# Designing a nanobody against holo-acyl carrier protein synthase

The target is holo-acyl carrier protein synthase from Malacoplasma penetrans.

Target sequence: MNYKMEKTINKPNFNIGIDVTKIDYFVNKSDKFIKRLLTDNEYNQYLKIDNNLKPRFLASRWALKEATFKAINEFHKIFFINIEFIKNDNNSYTCTTFKNVKVSISYDGNQVFATAIYLN

Starting nanobody, numbered sequentially along the chain: QVQLVESGGRLVQTGGSLRLSCAASGDTDDFSEMGWFRQAPGKEREFVAAIAYVMGYAYYADSVAGRFTISRDNAKNTVALQMNSLKPEDTAIYYCAAEGSRSGTSGKIYWGQGTQVTVSS

Here is the predicted structure of the unmutated complex.
Amino acid sequence: MNYKMEKTINKPNFNIGIDVTKIDYFVNKSDKFIKRLLTDNEYNQYLKIDNNLKPRFLASRWALKEATFKAINEFHKIFFINIEFIKNDNNSYTCTTFKNVKVSISYDGNQVFATAIYLN
Amino acid sequence: QVQLVESGGRLVQTGGSLRLSCAASGDTDDFSEMGWFRQAPGKEREFVAAIAYVMGYAYYADSVAGRFTISRDNAKNTVALQMNSLKPEDTAIYYCAAEGSRSGTSGKIYWGQGTQVTVSS
């Protein structure tokens, strides 16, 4: 019997999301606004940031959450705001909500650029 | 005590329109988002649409984008889902959901009892 076995290679399932957000939009936001944007763990980090960097902190978390949600949209059971990120000592970011999401962020002037890749 | 009560689910024909409403009562001041999820027979519950109170930002699952519109009533504590161009694939129990901003690493999610939407061929 000459059965030729062809190995079917499943391609990785991945999606990409991107977001661009202005830092100045997050200047002078109320505590209620901030608590509605951030998870409790993110809020605890926010409280430790120098005041002059707080708008950029908020903009980065918004951009990361939006980029990540765009990357994983069709498979999700959670609200957008609940996607959580921690900043590592090497200035990279880890998504604590989804282990198979990788993100990167960049700044240019008043803008935050966030990218997210979902790999499954 | 938070209660979410959905209304408006019914049988409609393919191509038709339907408006769902969700009223929230109780201690709702902490909400950061409200939205809609749905569960079709034999499938897991999936996200449909939500509005984040921050920035008034509405967002949608790809499968309903352009057909469904979520809005938050000016009377507050009420969200509506306008569903247009309905397809048989939209048949599901639709759940209203809300998330509080003061939860730990994941927000506490409050769920309604659901309202049945059935789209006939």

All structures and binding outcomes here are computed predictions, untested by experiment.

## Step 1: Ile109Val

For the Ile109Val variant, predicted affinity stays level with that of the starting design. In CDR3, isoleucine only grazes target Phe79, whereas valine packs against it. The closer contact brings no clear benefit, so the starting design remains the template, the best design so far.

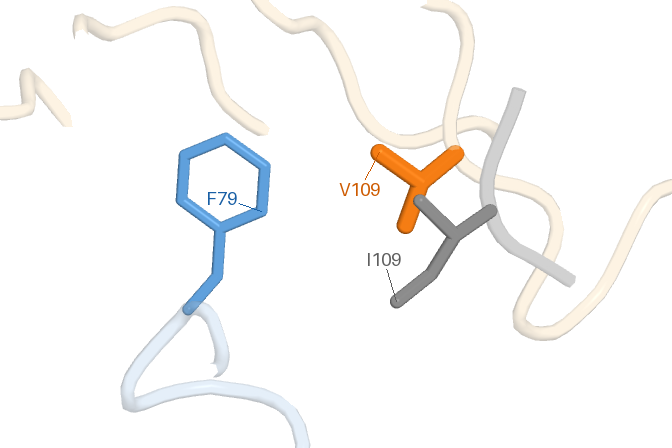
Ile109Val beside target Phe79, with the old side chain gray, the new one orange and target residues blue. In every panel, a dashed line is a polar contact in that particular model; the text follows the consensus of the predictions, so the two can differ.

## Step 2: Phe31Leu + Ala52Leu

Once Phe31Leu + Ala52Leu is made, the modelled interaction is strengthened. In CDR1, residue 31 keeps its backbone hydrogen bond to target Arg36. In CDR2, Ala52 packs on target Ile81, while the longer leucine reaches target Trp62 and Phe80. Filling space beside these rings plausibly helps, although neither substitution is tested alone. Both enter the template.

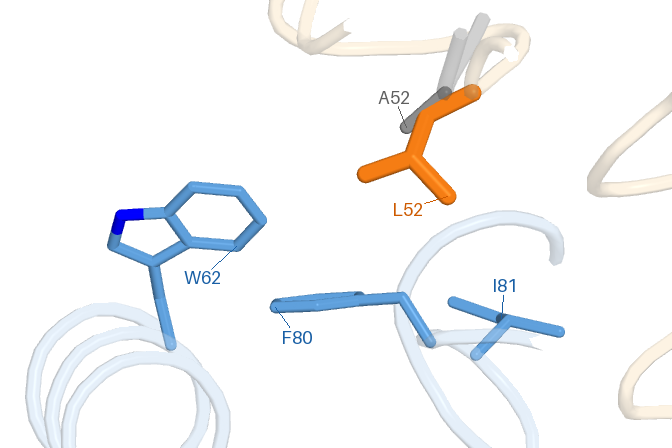
Ala52Leu with target Trp62, Phe80 and Ile81.

## Step 3: Val54Tyr

Val54Tyr sharply lowers predicted affinity. Val54 in CDR2 nestles against target Phe33, Arg36 and Leu37, but the tyrosine variant cannot be placed reliably on the target. The site probably lacks room for a large ring, and valine stays.

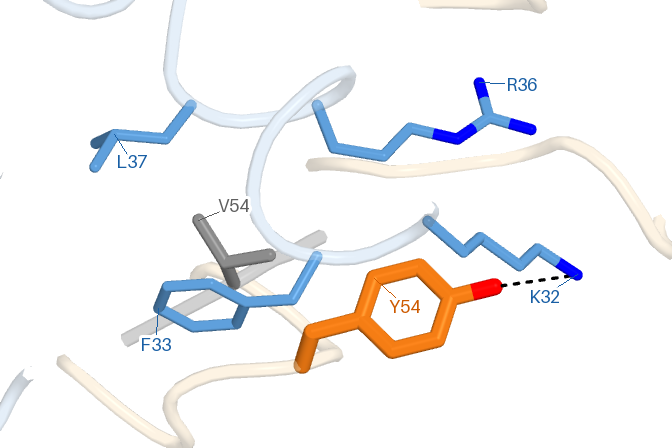
Val54Tyr with target Lys32, Phe33, Arg36 and Leu37.

## Step 4: Leu52Phe + Tyr57Trp

Predicted binding with Leu52Phe + Tyr57Trp worsens. Phe52 keeps leucine's contacts and adds target Ile81, but Trp57, also in CDR2, trades target Trp62 and Phe80 for Phe69. Binder Ser32 and Ser101 lose hydrogen bonds to the target backbone. Enlarging both side chains may crowd the interface, and the template is retained.

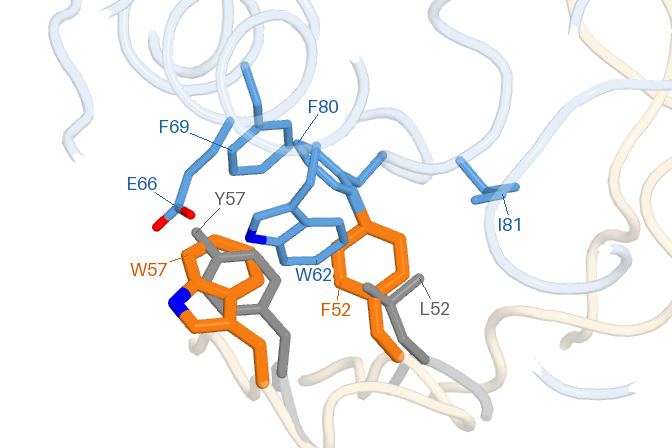
Leu52Phe + Tyr57Trp with target Trp62, Glu66, Phe69, Phe80 and Ile81.

## Step 5: Leu52Ile + Met55Gly

For the Leu52Ile + Met55Gly variant, predicted affinity falls steeply. No dependable binding pose emerges. In the template, Met55 of CDR2 lies against target Tyr25, Phe26, Phe33 and Trp62, an aromatic cluster well suited to its flexible, nonpolar side chain. Glycine removes that side chain, while isoleucine moves the branch at position 52 nearer the backbone. Either could contribute, and neither is kept.

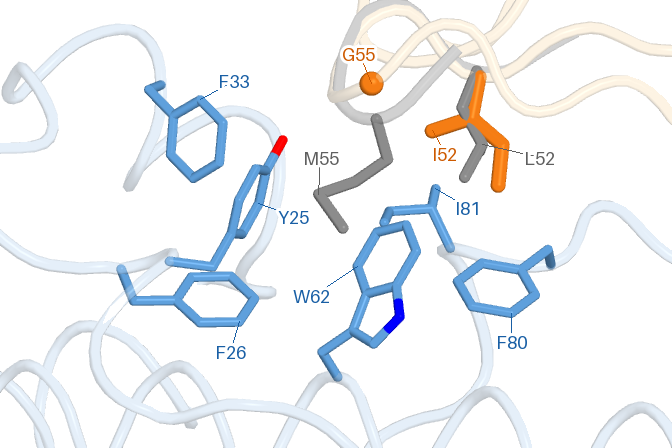
Leu52Ile + Met55Gly with target Tyr25, Phe26, Phe33, Trp62, Phe80 and Ile81.

## Step 6: Tyr57Ile + Arg102Gln

Once Tyr57Ile + Arg102Gln is made, the modelled interaction is undermined. Ile57 still touches target Trp62 but loses Phe80, and binder Tyr59 loses its hydrogen bond to that residue's backbone. In CDR3, Gln102 replaces arginine's packing on target Lys35 with a hydrogen bond to its backbone, while binder Ser101 loses bonds to target Leu38 and Asp40. The losses apparently outweigh the gains, so the template stands.

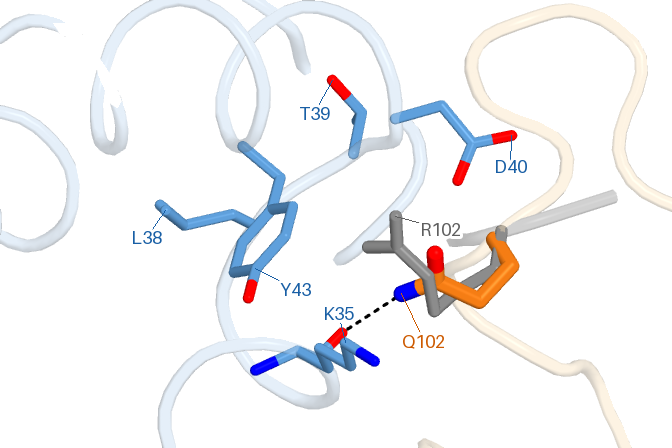
Arg102Gln with target Lys35, Leu38, Thr39, Asp40 and Tyr43.

## Step 7: Met55Gly + Gly56Ser

Met55Gly + Gly56Ser lowers predicted affinity. Gly55 gives up methionine's contacts with the aromatic cluster, and its CDR2 neighbor at position 56 makes no lasting target contact as either glycine or serine. Together with step 5, this suggests that Met55 is an anchor, although its removal is never tested alone. The pair is discarded.

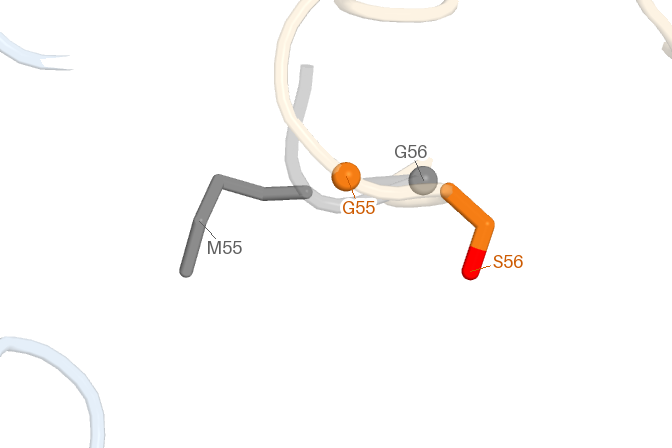
Met55Gly + Gly56Ser, with the old binder overlaid on the new pose and no target residue near enough to draw.

## Step 8: Tyr59Ile + Arg102Phe

Predicted binding with Tyr59Ile + Arg102Phe worsens greatly. Tyr59 in CDR2 packs on target Phe69 and Phe80 and hydrogen-bonds to the Phe80 backbone, while Arg102 rests on target Lys35. The variant has no trustworthy pose. Losing tyrosine's ring and hydroxyl is a plausible cause, but Phe102 may share responsibility. The template is unchanged.

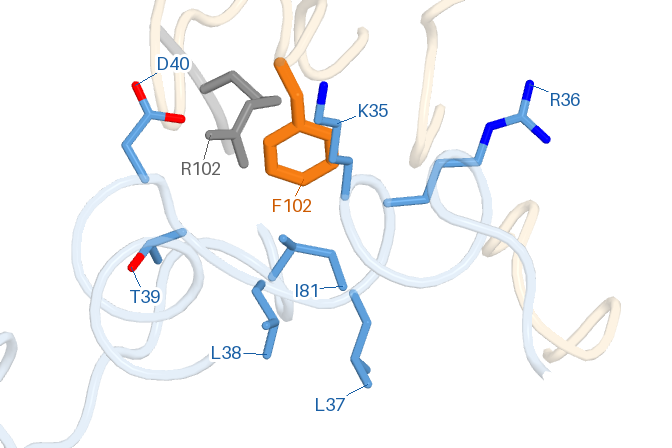
Arg102Phe with target Lys35, Arg36, Leu37, Leu38, Thr39, Asp40 and Ile81.

## Step 9: Ala98Ile

For the Ala98Ile variant, predicted affinity falls. This CDR3 position only brushes target Phe79 with either side chain, but binder Ser101 loses hydrogen bonds to the backbone of target Lys35, Leu38 and Asp40. The added bulk may displace the loop, so alanine stays.

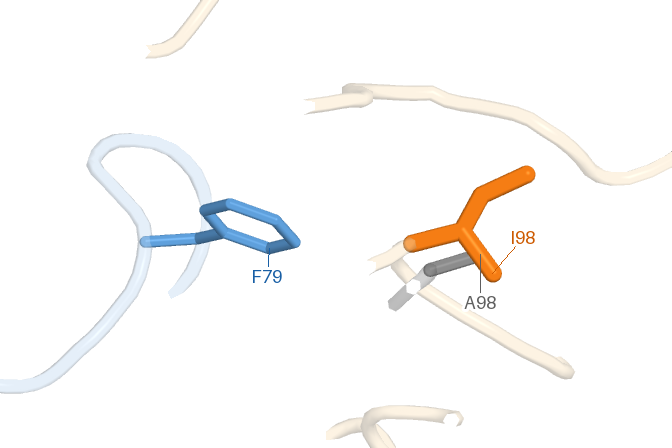
Ala98Ile beside target Phe79.

## Step 10: Ile109Val

Once Ile109Val is made in the current template, the modelled interaction is strengthened. Both side chains make only glancing contact with target Phe79, so the contacts do not explain the gain. The same substitution was neutral in step 1, before Leu31 and Leu52 were present, and its effect may depend on that background. Val109 joins the template.

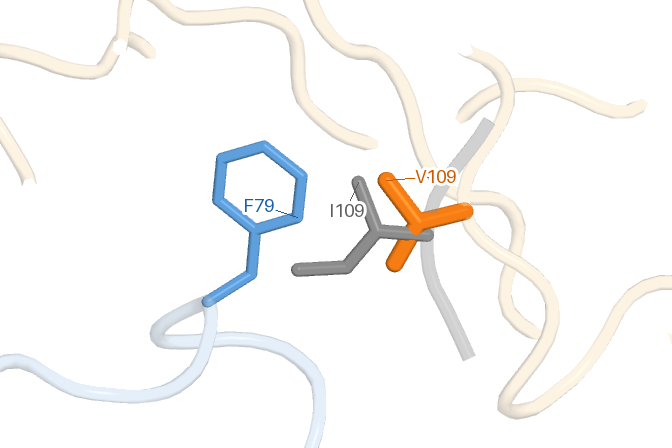
Ile109Val beside target Phe79.

## Step 11: Leu31Ile + Ser103Thr

Leu31Ile + Ser103Thr reduces predicted affinity. Residue 31 keeps its backbone hydrogen bond to target Arg36, but binder Thr28 loses its own. In CDR3, the backbone bond from Ser103 to target Asp40 dwindles to a faint contact with threonine. Both new side chains branch near the backbone and may distort their loops. Neither is carried forward.

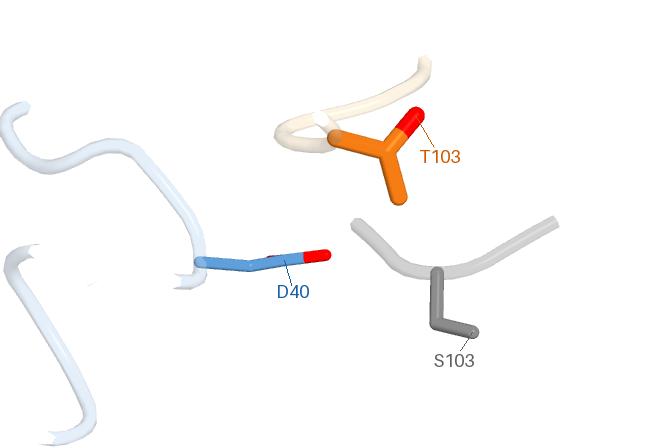
Ser103Thr beside target Asp40, with the old binder overlaid on the new pose.

## Step 12: Ala98Ile

Predicted binding with Ala98Ile worsens in the Val109 template too. Residue 98 again scarcely reaches target Phe79. Binder Val109 gains packing on that ring, but binder Arg102 loses its contact with target Lys35 and its salt bridge to target Asp40. Another indirect disturbance of CDR3 seems likely, and Ala98 remains.

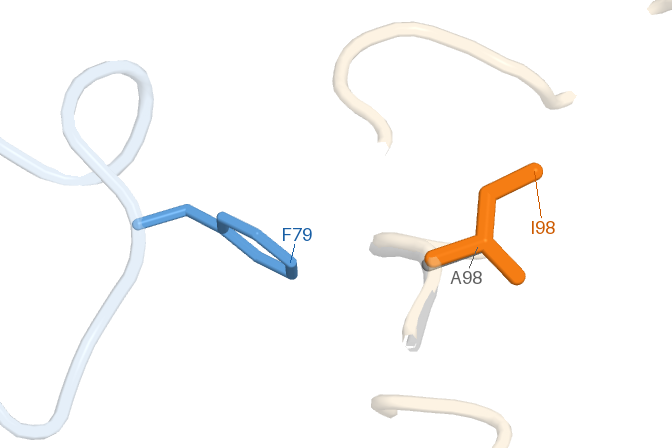
Ala98Ile beside target Phe79.

## Step 13: Leu31Ile + Ser101Gly

For the Leu31Ile + Ser101Gly variant, predicted affinity falls sharply. Ile31 preserves the backbone bond to target Arg36. Ser101 in CDR3 packs on target Ile81 and hydrogen-bonds to the backbone of target Lys35 and Leu38, whereas glycine makes no persistent contact. Losing this polar attachment probably hurts, though Ile31 also appears in the setback at step 11. The template is retained.

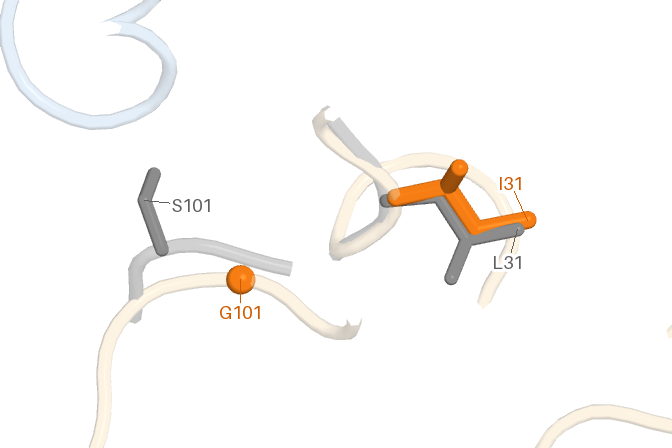
Leu31Ile + Ser101Gly, with the old binder overlaid on the new pose and no target residue near enough to draw.

## Step 14: Tyr57Phe + Thr105Ser

Once Tyr57Phe + Thr105Ser is made, the modelled interaction is strengthened. Phe57 keeps tyrosine's packing on target Trp62, Glu66 and Phe80 and adds Phe69. Position 105 in CDR3 has no stable target contact before or after. A ring without a hydroxyl may settle better into this largely aromatic patch, but the pair leaves the credit uncertain. Both substitutions enter the template.

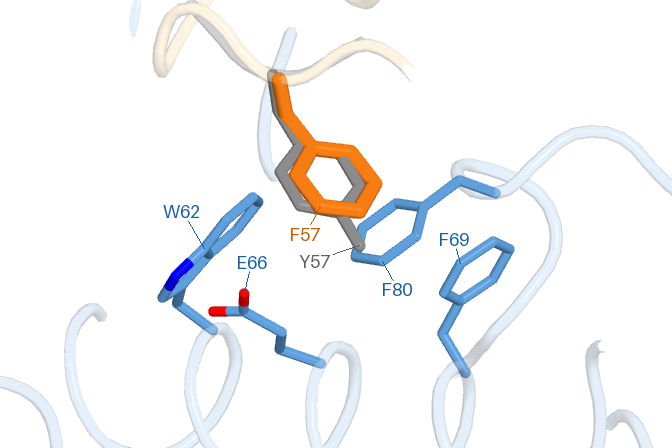
Tyr57Phe with target Trp62, Glu66, Phe69 and Phe80.

## Step 15: Glu99Ala + Ser101Gln

Glu99Ala + Ser101Gln raises predicted affinity. In CDR3, Ala99 keeps glutamate's contact with target Phe79 but gives up packing on Ile81 and a hydrogen bond to Asn82. Gln101 exchanges serine's bond to the target Leu38 backbone for bonds to the backbone of Arg36, Leu37 and Ile81. It also extends its packing beyond target Ile81 to Arg36, Leu38 and Thr39. Glutamine's longer reach and an amide that both donates and accepts hydrogen bonds probably suit this site, perhaps with Ala99 making room. Both are adopted.

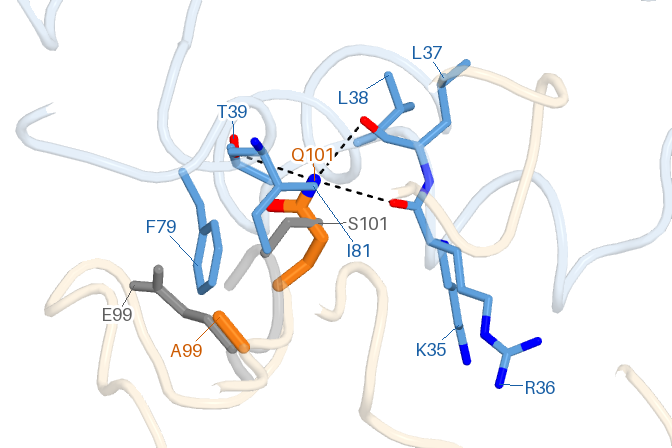
Glu99Ala + Ser101Gln with target Lys35, Arg36, Leu37, Leu38, Thr39, Phe79 and Ile81.

## Step 16: Ser32His + Phe57Tyr

Predicted binding with Ser32His + Phe57Tyr worsens greatly. In CDR1, His32 keeps serine's packing on target Arg36 and Ile81, but its hydrogen bond shifts from the Arg36 backbone to that of Lys35. Binder Gln101 loses its packing on target Arg36 and its bond to Leu37, while Tyr57 loses target Phe69. Since earlier templates tolerate Tyr57, crowding by histidine may contribute, though this is not isolated. Neither substitution is kept.

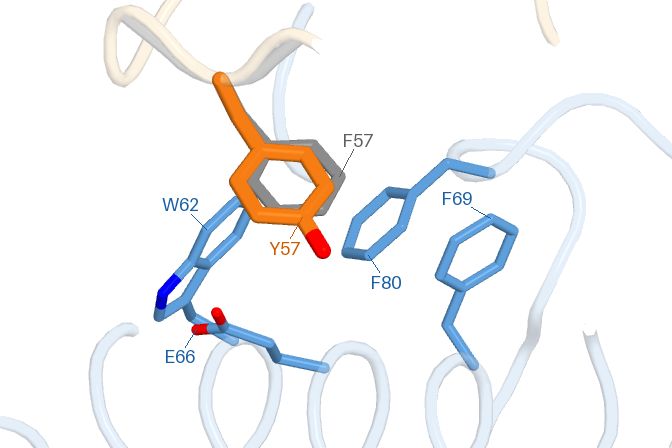
Phe57Tyr with target Trp62, Glu66, Phe69 and Phe80.

## The final design

The best design is the template from step 15, carrying Phe31Leu + Ala52Leu + Tyr57Phe + Glu99Ala + Ser101Gln + Thr105Ser + Ile109Val. Its interface is modelled with confidence, and it is predicted to bind far better than the starting nanobody.

Final sequence: QVQLVESGGRLVQTGGSLRLSCAASGDTDDLSEMGWFRQAPGKEREFVAAILYVMGFAYYADSVAGRFTISRDNAKNTVALQMNSLKPEDTAIYYCAAAGQRSGSSGKVYWGQGTQVTVSS

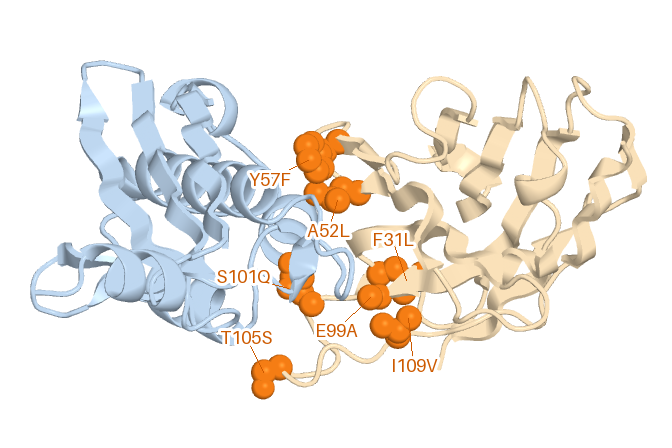
The final complex, with the target pale blue, the binder pale orange and side chains that differ from the start as orange spheres.

## What the target favors

The predictions favor nonpolar CDR2 side chains sized to the target's aromatic surface. Binder Leu52 and Phe57 cover target Trp62 and Phe80, Met55 meets the cluster around target Phe26 and Phe33, and compact Val54 fits beside target Arg36. Binder Tyr59 supplies both a ring and a hydrogen bond at target Phe80, while binder Phe37, Ala50, Ala97, Ala99 and Val109 surround target Phe79.

Along the target backbone, the predictions favor polar partners: a small serine at binder position 32 for Arg36, glutamate at 33 for Phe80 and Ile81, and glutamine at 101 to link Arg36 and Leu37 with Ile81. Binder Asp29 adds a salt bridge to target Lys32.

The clearest substitutions to avoid in the binder are tyrosine at 54 and isoleucine at 98, each unfavorable alone. Paired substitutions also caution against glycine at 55 or 101, isoleucine at 31, 57 or 59, histidine at 32, and enlarging 52 and 57 together.